# Side-chain swaps in a minibinder against a DUF600 protein

The target is a DUF600 family protein from Pseudomonas, or possibly one domain of it.

Target sequence: MSTDQGIYQGLGEILSAIAPQQAQWVSVEVELSPTGDHAKLFYDYQTEGSEPQWFVPEPARVDHDIRLLLIKLRAYFAGNNLFEQGKPWTRCMIKLDLQTGKFAADFKYE

Starting binder, 78 residues: MKKVRLVVVIPGAKNIKELEEFLKEKGASLKVEIPPDPDGEEEDYIRINIGPLEISDEKYDEFFKELDEVIEKIKAQQ

Modelled complex:
Amino acid sequence: MSTDQGIYQGLGEILSAIAPQQAQWVSVEVELSPTGDHAKLFYDYQTEGSEPQWFVPEPARVDHDIRLLLIKLRAYFAGNNLFEQGKPWTRCMIKLDLQTGKFAADFKYE
Amino acid sequence: MKKVRLVVVIPGAKNIKELEEFLKEKGASLKVEIPPDPDGEEEDYIRINIGPLEISDEKYDEFFKELDEVIEKIKAQQ
Repeated sequence: MSTDQGIYQGLGEILSAIAPQQAQWVSVEVELSPTGDHAKLFYDYQTEGSEPQWFVPEPARVDHDIRLLLIKLRAYFAGNNLFEQGKPWTRCMIKLDLQTGKFAADFKYE
Repeated sequence: MKKVRLVVVIPGAKNIKELEEFLKEKGASLKVEIPPDPDGEEEDYIRINIGPLEISDEKYDEFFKELDEVIEKIKAQQ
């Protein structure tokens, strides 16, 4: 019983859809405001033989969709006492490995 | 030197002049987009594409602190 499974699936689907051509992986790091009413998003990807590069995805609504999913995820953490030391995370790094399909999320607490 | 390149999303922002002035003073480019209402359940939101801008390591934290202050001012005016 986990309501966060749909959140991670949604995030992975968004990352898959926005990934630049030939990307080996795609990521977004999101700094989510305390109330979730705004966010900073840093998108990156890497193709074989190149250094990681930033990008700005299309369509622009994906920024909004990611923010909403992370609001839900942070609420899930709060409702299930998953925060480290009872303190909400402020950043989430989400990465999809397009070669393996593996999805990862890392959280930073201040 | 650090490179600043990010997207900021702010639902309900109506007057971003102060943010535009801040970014221009710092030498950062910006592009503002107002996507169609995604669900009909939320206010319009603005995607702000910031950068690229190269900032010295010592001014990197200051830049983001100032950016946060400007964003809070914009939100308080709504």

The target's site comprises a strand (H38 to Y43), loop residues including D37, W54 and V56, and a helix carrying R61, D63, H64 and R67. The binder's second strand pairs with the target strand through backbone hydrogen bonds.

All structures and binding outcomes here are computed, not measured. Each candidate is made from the baseline, the best design so far, and compared with it. Swapped residues always belong to the binder.

## P11→K/R47→E

Problem: P11 rests on target R67. R47 hydrogen-bonds to the target's P57 backbone, touches its A60 and forms a salt bridge with its D63. How should this candidate rank against the baseline?

Solution: Below it, by prediction. The binder repositions: K11 has no lasting contact, and E47 meets target R61 and H64. Reversing the charge probably spoils the pairing with target D63.

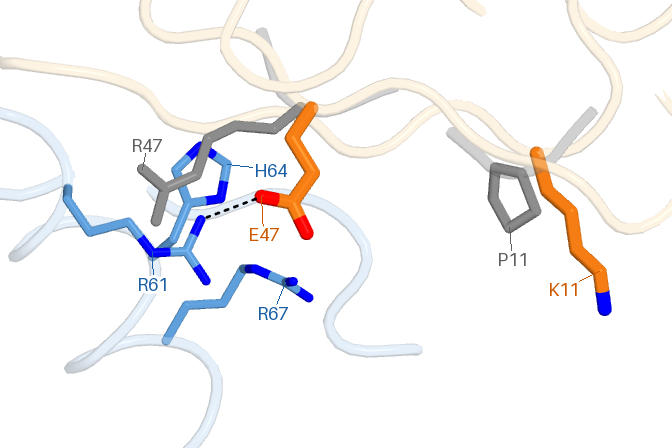
R47→E/P11→K near target R61, H64 and R67, with old side chains gray, new ones orange and target residues blue. Here and below, any dashes link polar atoms that lie close in one sampled model; the discussion ignores those that don't recur across predictions.

## L6→F/V9→K/R47→P

Problem: L6 lies against target K40 and F42, V9 against target A39, L41 and D63, and R47 pairs with that D63. Would this candidate outcompete the baseline?

Solution: No, it is predicted to lose. In an altered pose, F6 shifts toward target H38, K9's backbone bonds to target D37 instead of A39, and P47 touches target H64. Lysine near target R67 and proline within a strand may both hurt.

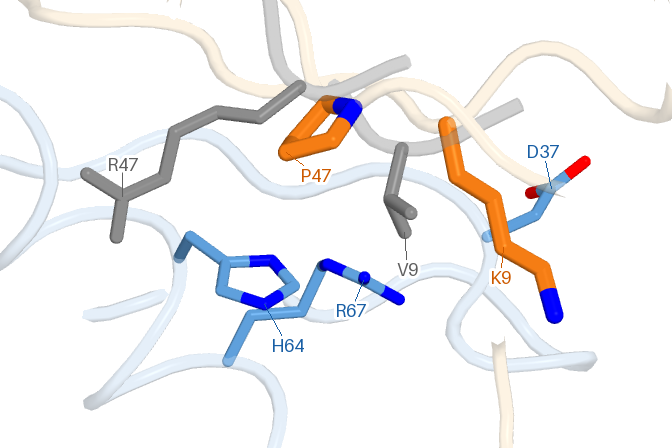
V9→K/R47→P with target D37, H64 and R67.

## V8→I/P38→E

Problem: V8, on the pairing strand, grazes target A39 and K40, while loop residue P38 has no lasting contact. Is the target held more firmly after these swaps?

Solution: Yes, more firmly in the model, and this becomes the baseline. Neither new residue adds contacts, but binder V7 now reaches target L41, and binder V9 reaches target H64 and R67. The strand may sit better, though neither swap can be credited alone.

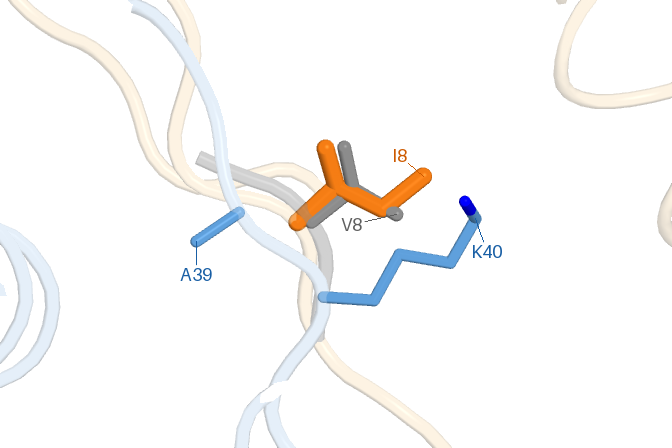
V8→I with target A39 and K40.

## K3→P/Y45→F

Problem: K3, in the first strand, has no stable partner on the target; Y45, in the fourth, leans on target H64. What affinity change is expected?

Solution: A decrease. F45 touches target A60, R61 and H64, so the contacts do not explain it. Proline may disturb the first strand, or the tyrosine hydroxyl may matter.

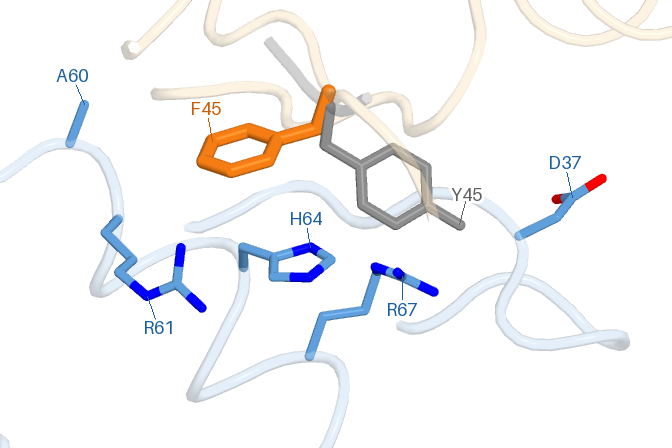
Y45→F with target A60, R61 and H64.

## L6→D/I10→V

Problem: On the pairing strand, L6 covers target K40 and F42, and I10 meets target H38. Do these swaps weaken the interaction?

Solution: Yes, the predicted weakening is large. The binder cannot be placed reliably, so its contacts are unknown. A charged aspartate is probably a poor replacement for leucine beside an aromatic ring.

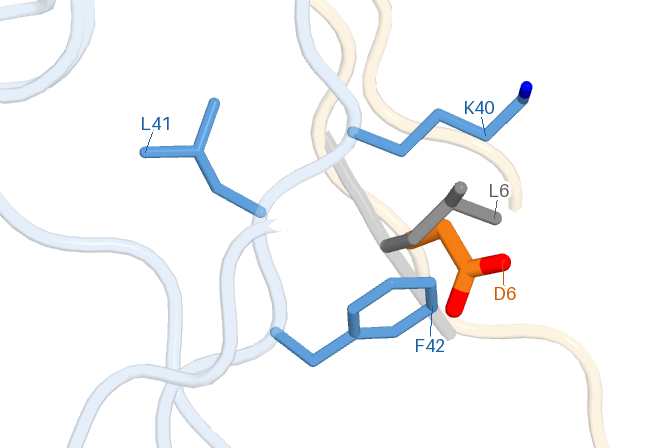
L6→D with target K40, L41 and F42.

## A28→F/V32→I/R47→H

Problem: Loop residue A28 and strand residue V32 lack steady target contacts, whereas R47 engages target P57, A60 and D63. What happens to binding?

Solution: Predicted binding deteriorates. The pose changes and H47 hydrogen-bonds to target H64, while the other new residues stay uninvolved. Histidine, shorter and mostly neutral, probably cannot replace arginine's salt bridge.

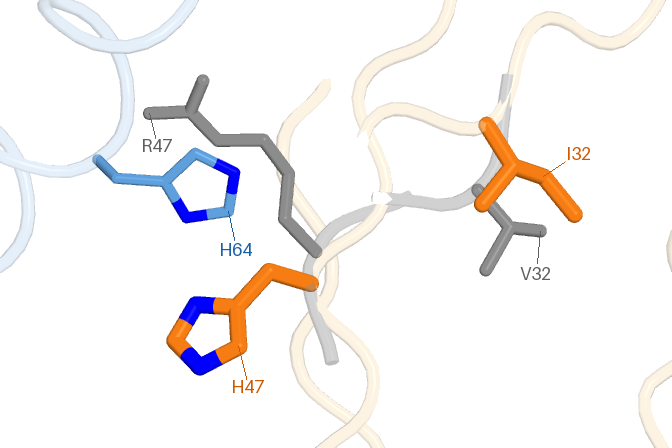
R47→H/V32→I with target H64.

## V9→M/E41→Y/E43→H

Problem: V9 nestles among target A39, L41, D63, H64 and R67. In a binder loop, E41 is unengaged and E43 pairs with target R67. Where should this candidate rank?

Solution: Below the baseline in predicted binding. M9 keeps its backbone bond but stops packing against target A39 and L41, and neither loop residue holds the target. Methionine's length and the missing salt bridge are both plausible costs.

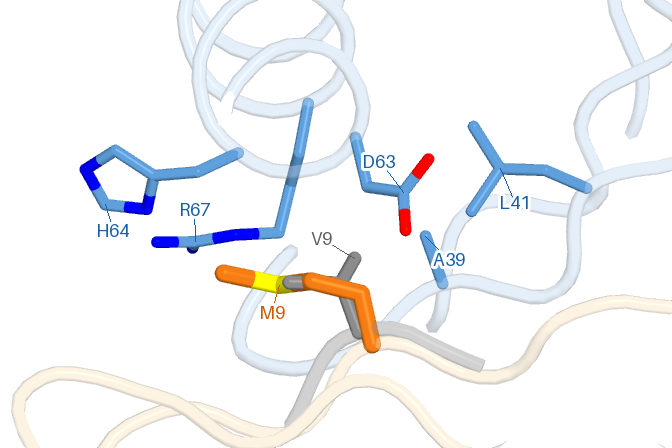
V9→M with target A39, L41, D63, H64 and R67.

## P35→W/N49→I/P52→M

Problem: Strand residue N49 touches target V56, and neither loop proline makes a lasting contact in the baseline. Would this candidate outcompete it?

Solution: Plausibly not; the predictions look evenly matched, so the baseline stays. W35 reaches target A60 and I49 spans target W54 and V56, but binder V7 and V9 lose some packing. Gains and losses may cancel.

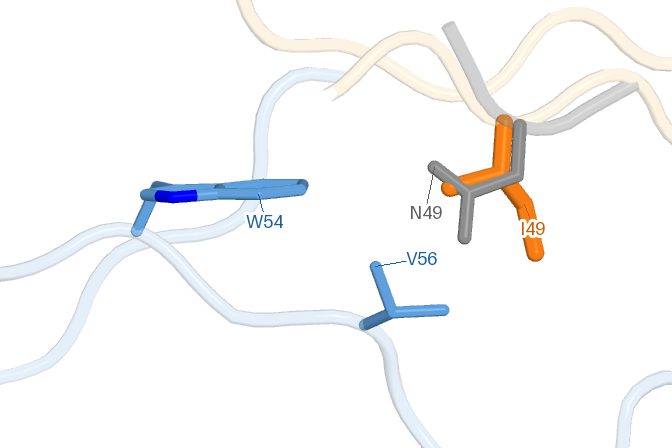
N49→I with target W54 and V56.

## V7→S/R47→H

Problem: V7 sits against target L41, Y43 and V56, and R47 links target P57, A60 and D63. Does this pair of swaps hold the target more firmly?

Solution: No, less firmly, as modelled. S7 keeps only the backbone bond to target L41. H47 hydrogen-bonds to target D63, without the salt bridge or the bond to target P57. Serine seems too small and polar for this hydrophobic patch, though histidine may share the blame.

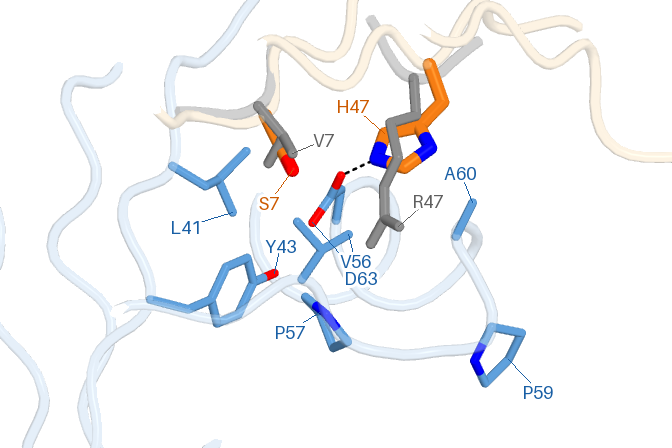
V7→S/R47→H with target L41, Y43, V56, P57 and D63.

## D68→G/I71→T

Problem: In the binder's second helix, D68 forms a salt bridge with target K40, near target E31, and I71 touches target H38. How is affinity expected to change?

Solution: It falls. T71 still meets target H38, but G68 only brushes target K40, and binder K75 loses its salt bridge to target D37. Lost charge pairs and a glycine-loosened helix could account for this.

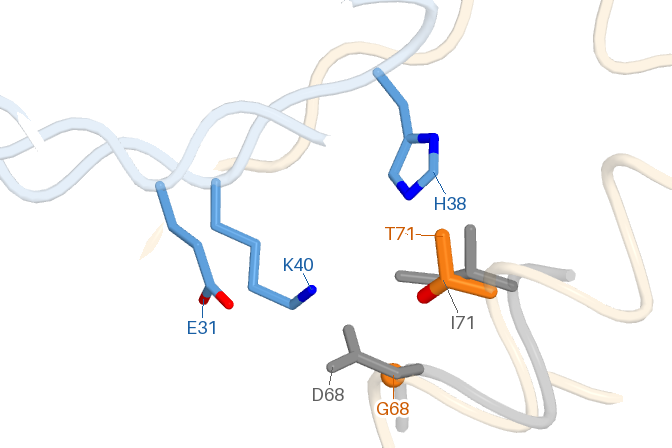
D68→G/I71→T with target E31, H38 and K40.

## R5→K/I8→T/R47→F

Problem: Loop residue R5 lies on target W54, I8 skims target A39 and K40, and R47 pairs with target D63. Is the interaction weakened?

Solution: Yes, greatly, by prediction. The binder settles differently, with K5 at target L41 and D63, T8 at target D37 and H38, and F47 at target R61 and H64. Removing R47 may release the strand to slide.

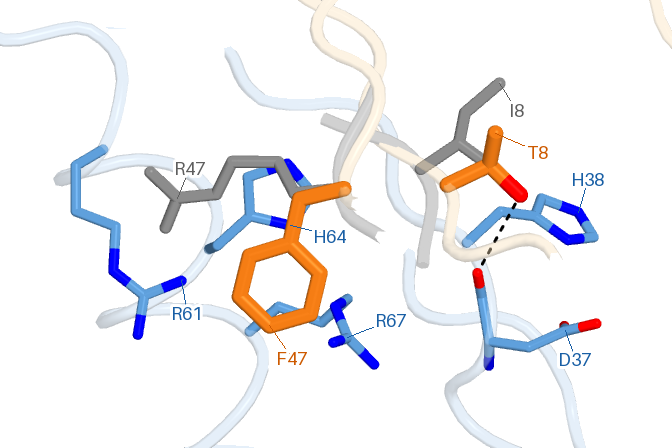
R47→F/I8→T with target D37, H38, R61 and H64.

## R5→Y/I10→L/I71→T

Problem: R5 contacts target W54, while I10 and I71 both contact target H38. What becomes of binding?

Solution: It is predicted to worsen. All these contacts persist, and Y5 adds a hydrogen bond to target W54, so the contacts offer no clear explanation.

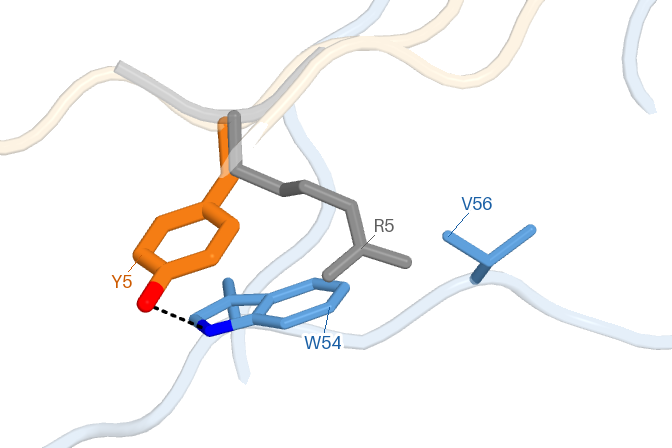
R5→Y with target W54 and V56.

## I10→Y/Y45→D

Problem: I10 abuts target H38 and Y45 abuts target H64. How should this candidate rank?

Solution: Far below the baseline in the model. Both contacts survive and D45 gains a salt bridge to target R67, yet binder V9 loses its packing against target A39, H64 and R67. The new charge pair apparently cannot compensate for a poorly seated strand.

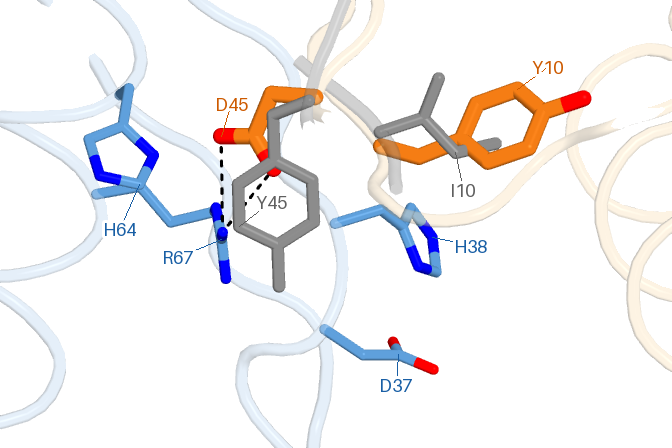
Y45→D/I10→Y with target H38, H64 and R67.

## I8→L/R47→E/E72→K

Problem: I8 grazes target A39 and K40, R47 pairs with target D63, and helix residue E72 brushes target H38. Would this candidate beat the baseline to the target?

Solution: No, it is expected to lose heavily. In a rearranged complex, E47 pairs with target R61 and R67, L8 meets target H38, and K72 has no lasting contact. Glutamate again seems to draw position 47 away from target D63 toward positive charge.

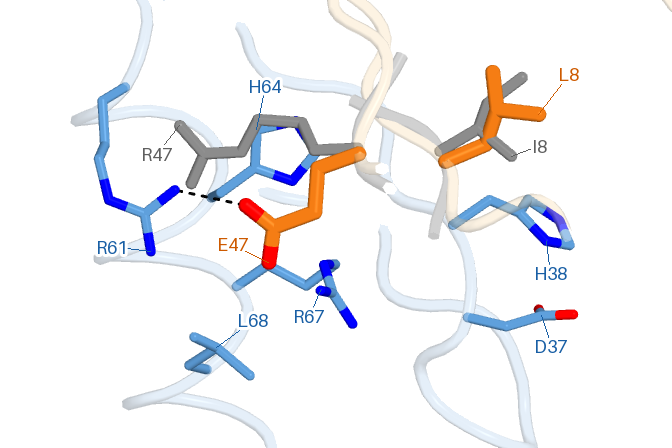
R47→E/I8→L with target H38, R61, H64 and R67.

## R5→Y/L67→P/I71→L

Problem: R5 touches target W54, and helix residues L67 and I71 touch target K40 and H38, respectively. Is the target bound more firmly?

Solution: No, far less firmly, as computed. Y5 covers target W54 and V56 and L71 stays on target H38, but P67 leaves target K40. Proline probably disrupts the helix as well.

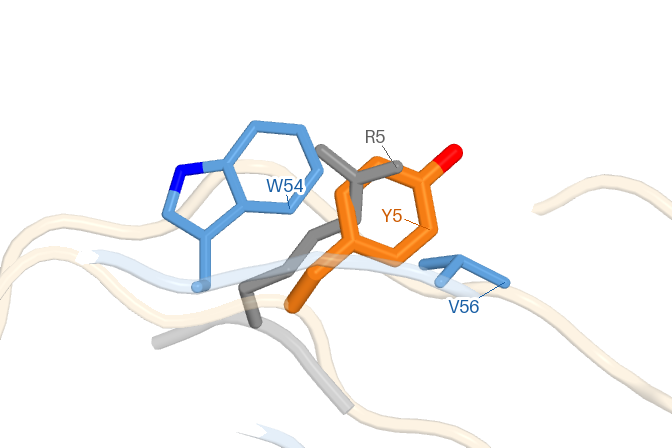
R5→Y with target W54 and V56.

## F64→P/I71→L

Problem: From the same helix, F64 presses on target K40 and F42, and I71 on target H38. What is the expected effect on affinity?

Solution: A decrease. L71 keeps its contact, while P64 merely grazes target K40. Losing the aromatic ring and straining the helix are both likely costs.

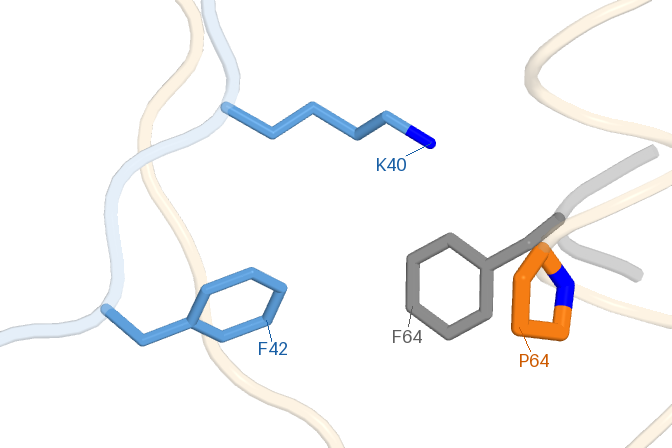
F64→P with target K40 and F42.

## L6→R/V7→L/Y45→T

Problem: L6 contacts target K40 and F42, V7 contacts target L41, Y43 and V56, and Y45 contacts target H64. Do these swaps loosen the interaction?

Solution: Yes, it weakens in the prediction. L7 and T45 keep most of the old contacts, but R6 only skims the target strand, and binder F64 comes off target F42. That patch appears to prefer hydrophobic partners to either charge.

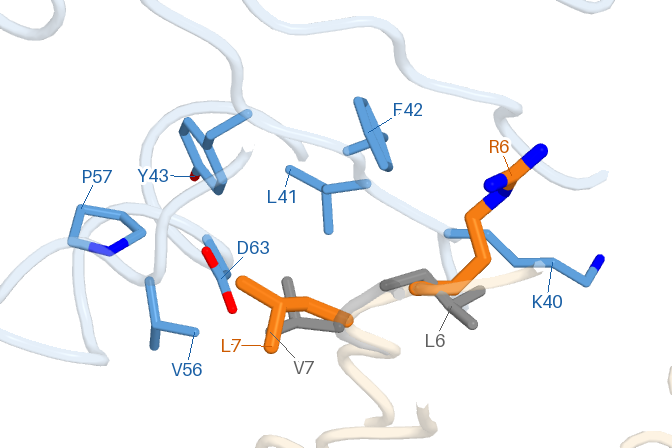
V7→L/L6→R with target K40, L41, F42, Y43 and V56.

## I8→V/P11→A/N49→T

Problem: I8 lightly touches target A39 and K40, P11 rests on target D37, and N49 on target V56. What happens to binding?

Solution: Predicted binding improves, and this becomes the baseline. V8 and T49 make only glancing contacts, while A11 gains a backbone hydrogen bond to target D37 and binder E72 bonds to target H38. Alanine has the backbone NH that proline lacks, which plausibly extends the strand pairing, although its effect is not isolated.

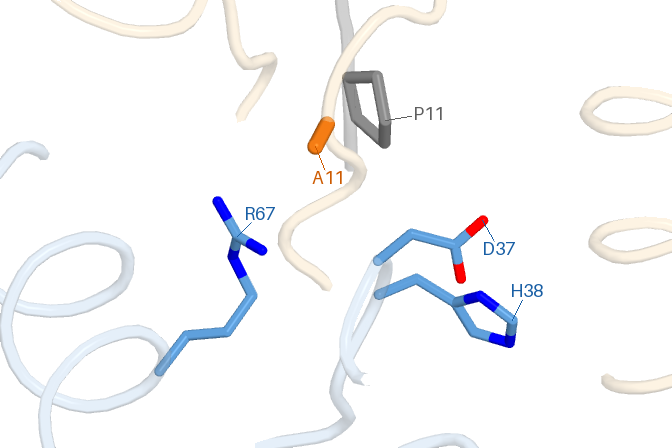
P11→A with target D37, H38 and R67.

## A11→I/F64→A/I71→Y

Problem: A11 bonds to target D37, F64 covers target K40 and F42, and I71 meets target H38. Where does this candidate rank?

Solution: Below the baseline, by prediction. I11 keeps the backbone bond and Y71 adds hydrogen bonds to target D37, but A64 cannot reach target F42. The lost aromatic packing may outweigh the polar gains.

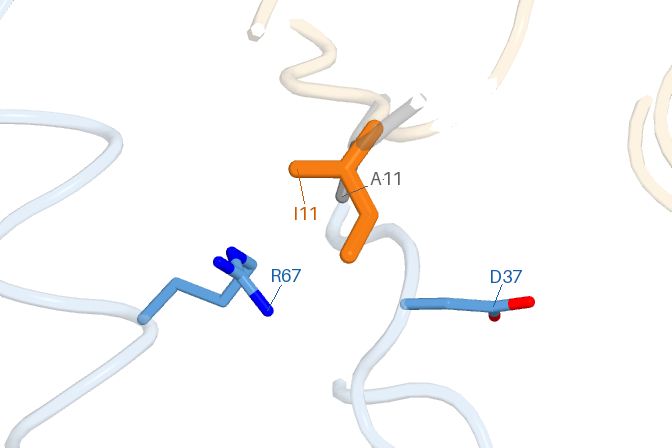
A11→I with target D37 and R67.

## The resulting design

The best design carries P11→A/P38→E/N49→T, with position 8 back at valine. It is predicted to bind far better than the start, and its interface is modelled with confidence.

Final sequence: MKKVRLVVVIAGAKNIKELEEFLKEKGASLKVEIPPDEDGEEEDYIRITIGPLEISDEKYDEFFKELDEVIEKIKAQQ

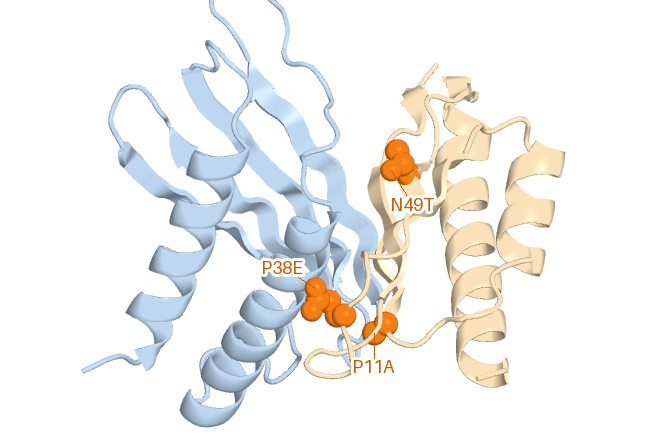
The final complex, with the target pale blue, the binder pale orange and side chains that differ from the start as orange spheres.

## What this target wants

The predictions favor a binder strand whose positions 7, 9 and 11 make backbone bonds to target L41, A39 and D37. Since swaps come in groups, individual preferences are inferences: valine at 7 and 9, alanine at 11, and hydrophobic leucine at 6 and phenylalanine at 64 over target K40 and F42.

Around this core, they favor arginine at 47 for target D63 and P57, tyrosine at 45 against target H64, and isoleucines at 10 and 71 beside target H38. Acidic residues at binder positions 42, 43 and 68 complement target R61, R67 and K40.

They disfavor replacing R47, which usually accompanies a changed pose, placing charged or small polar residues at 6, 7 or 9, putting proline or glycine in the contacting helix, and trading hydrophobic packing for extra polar contacts.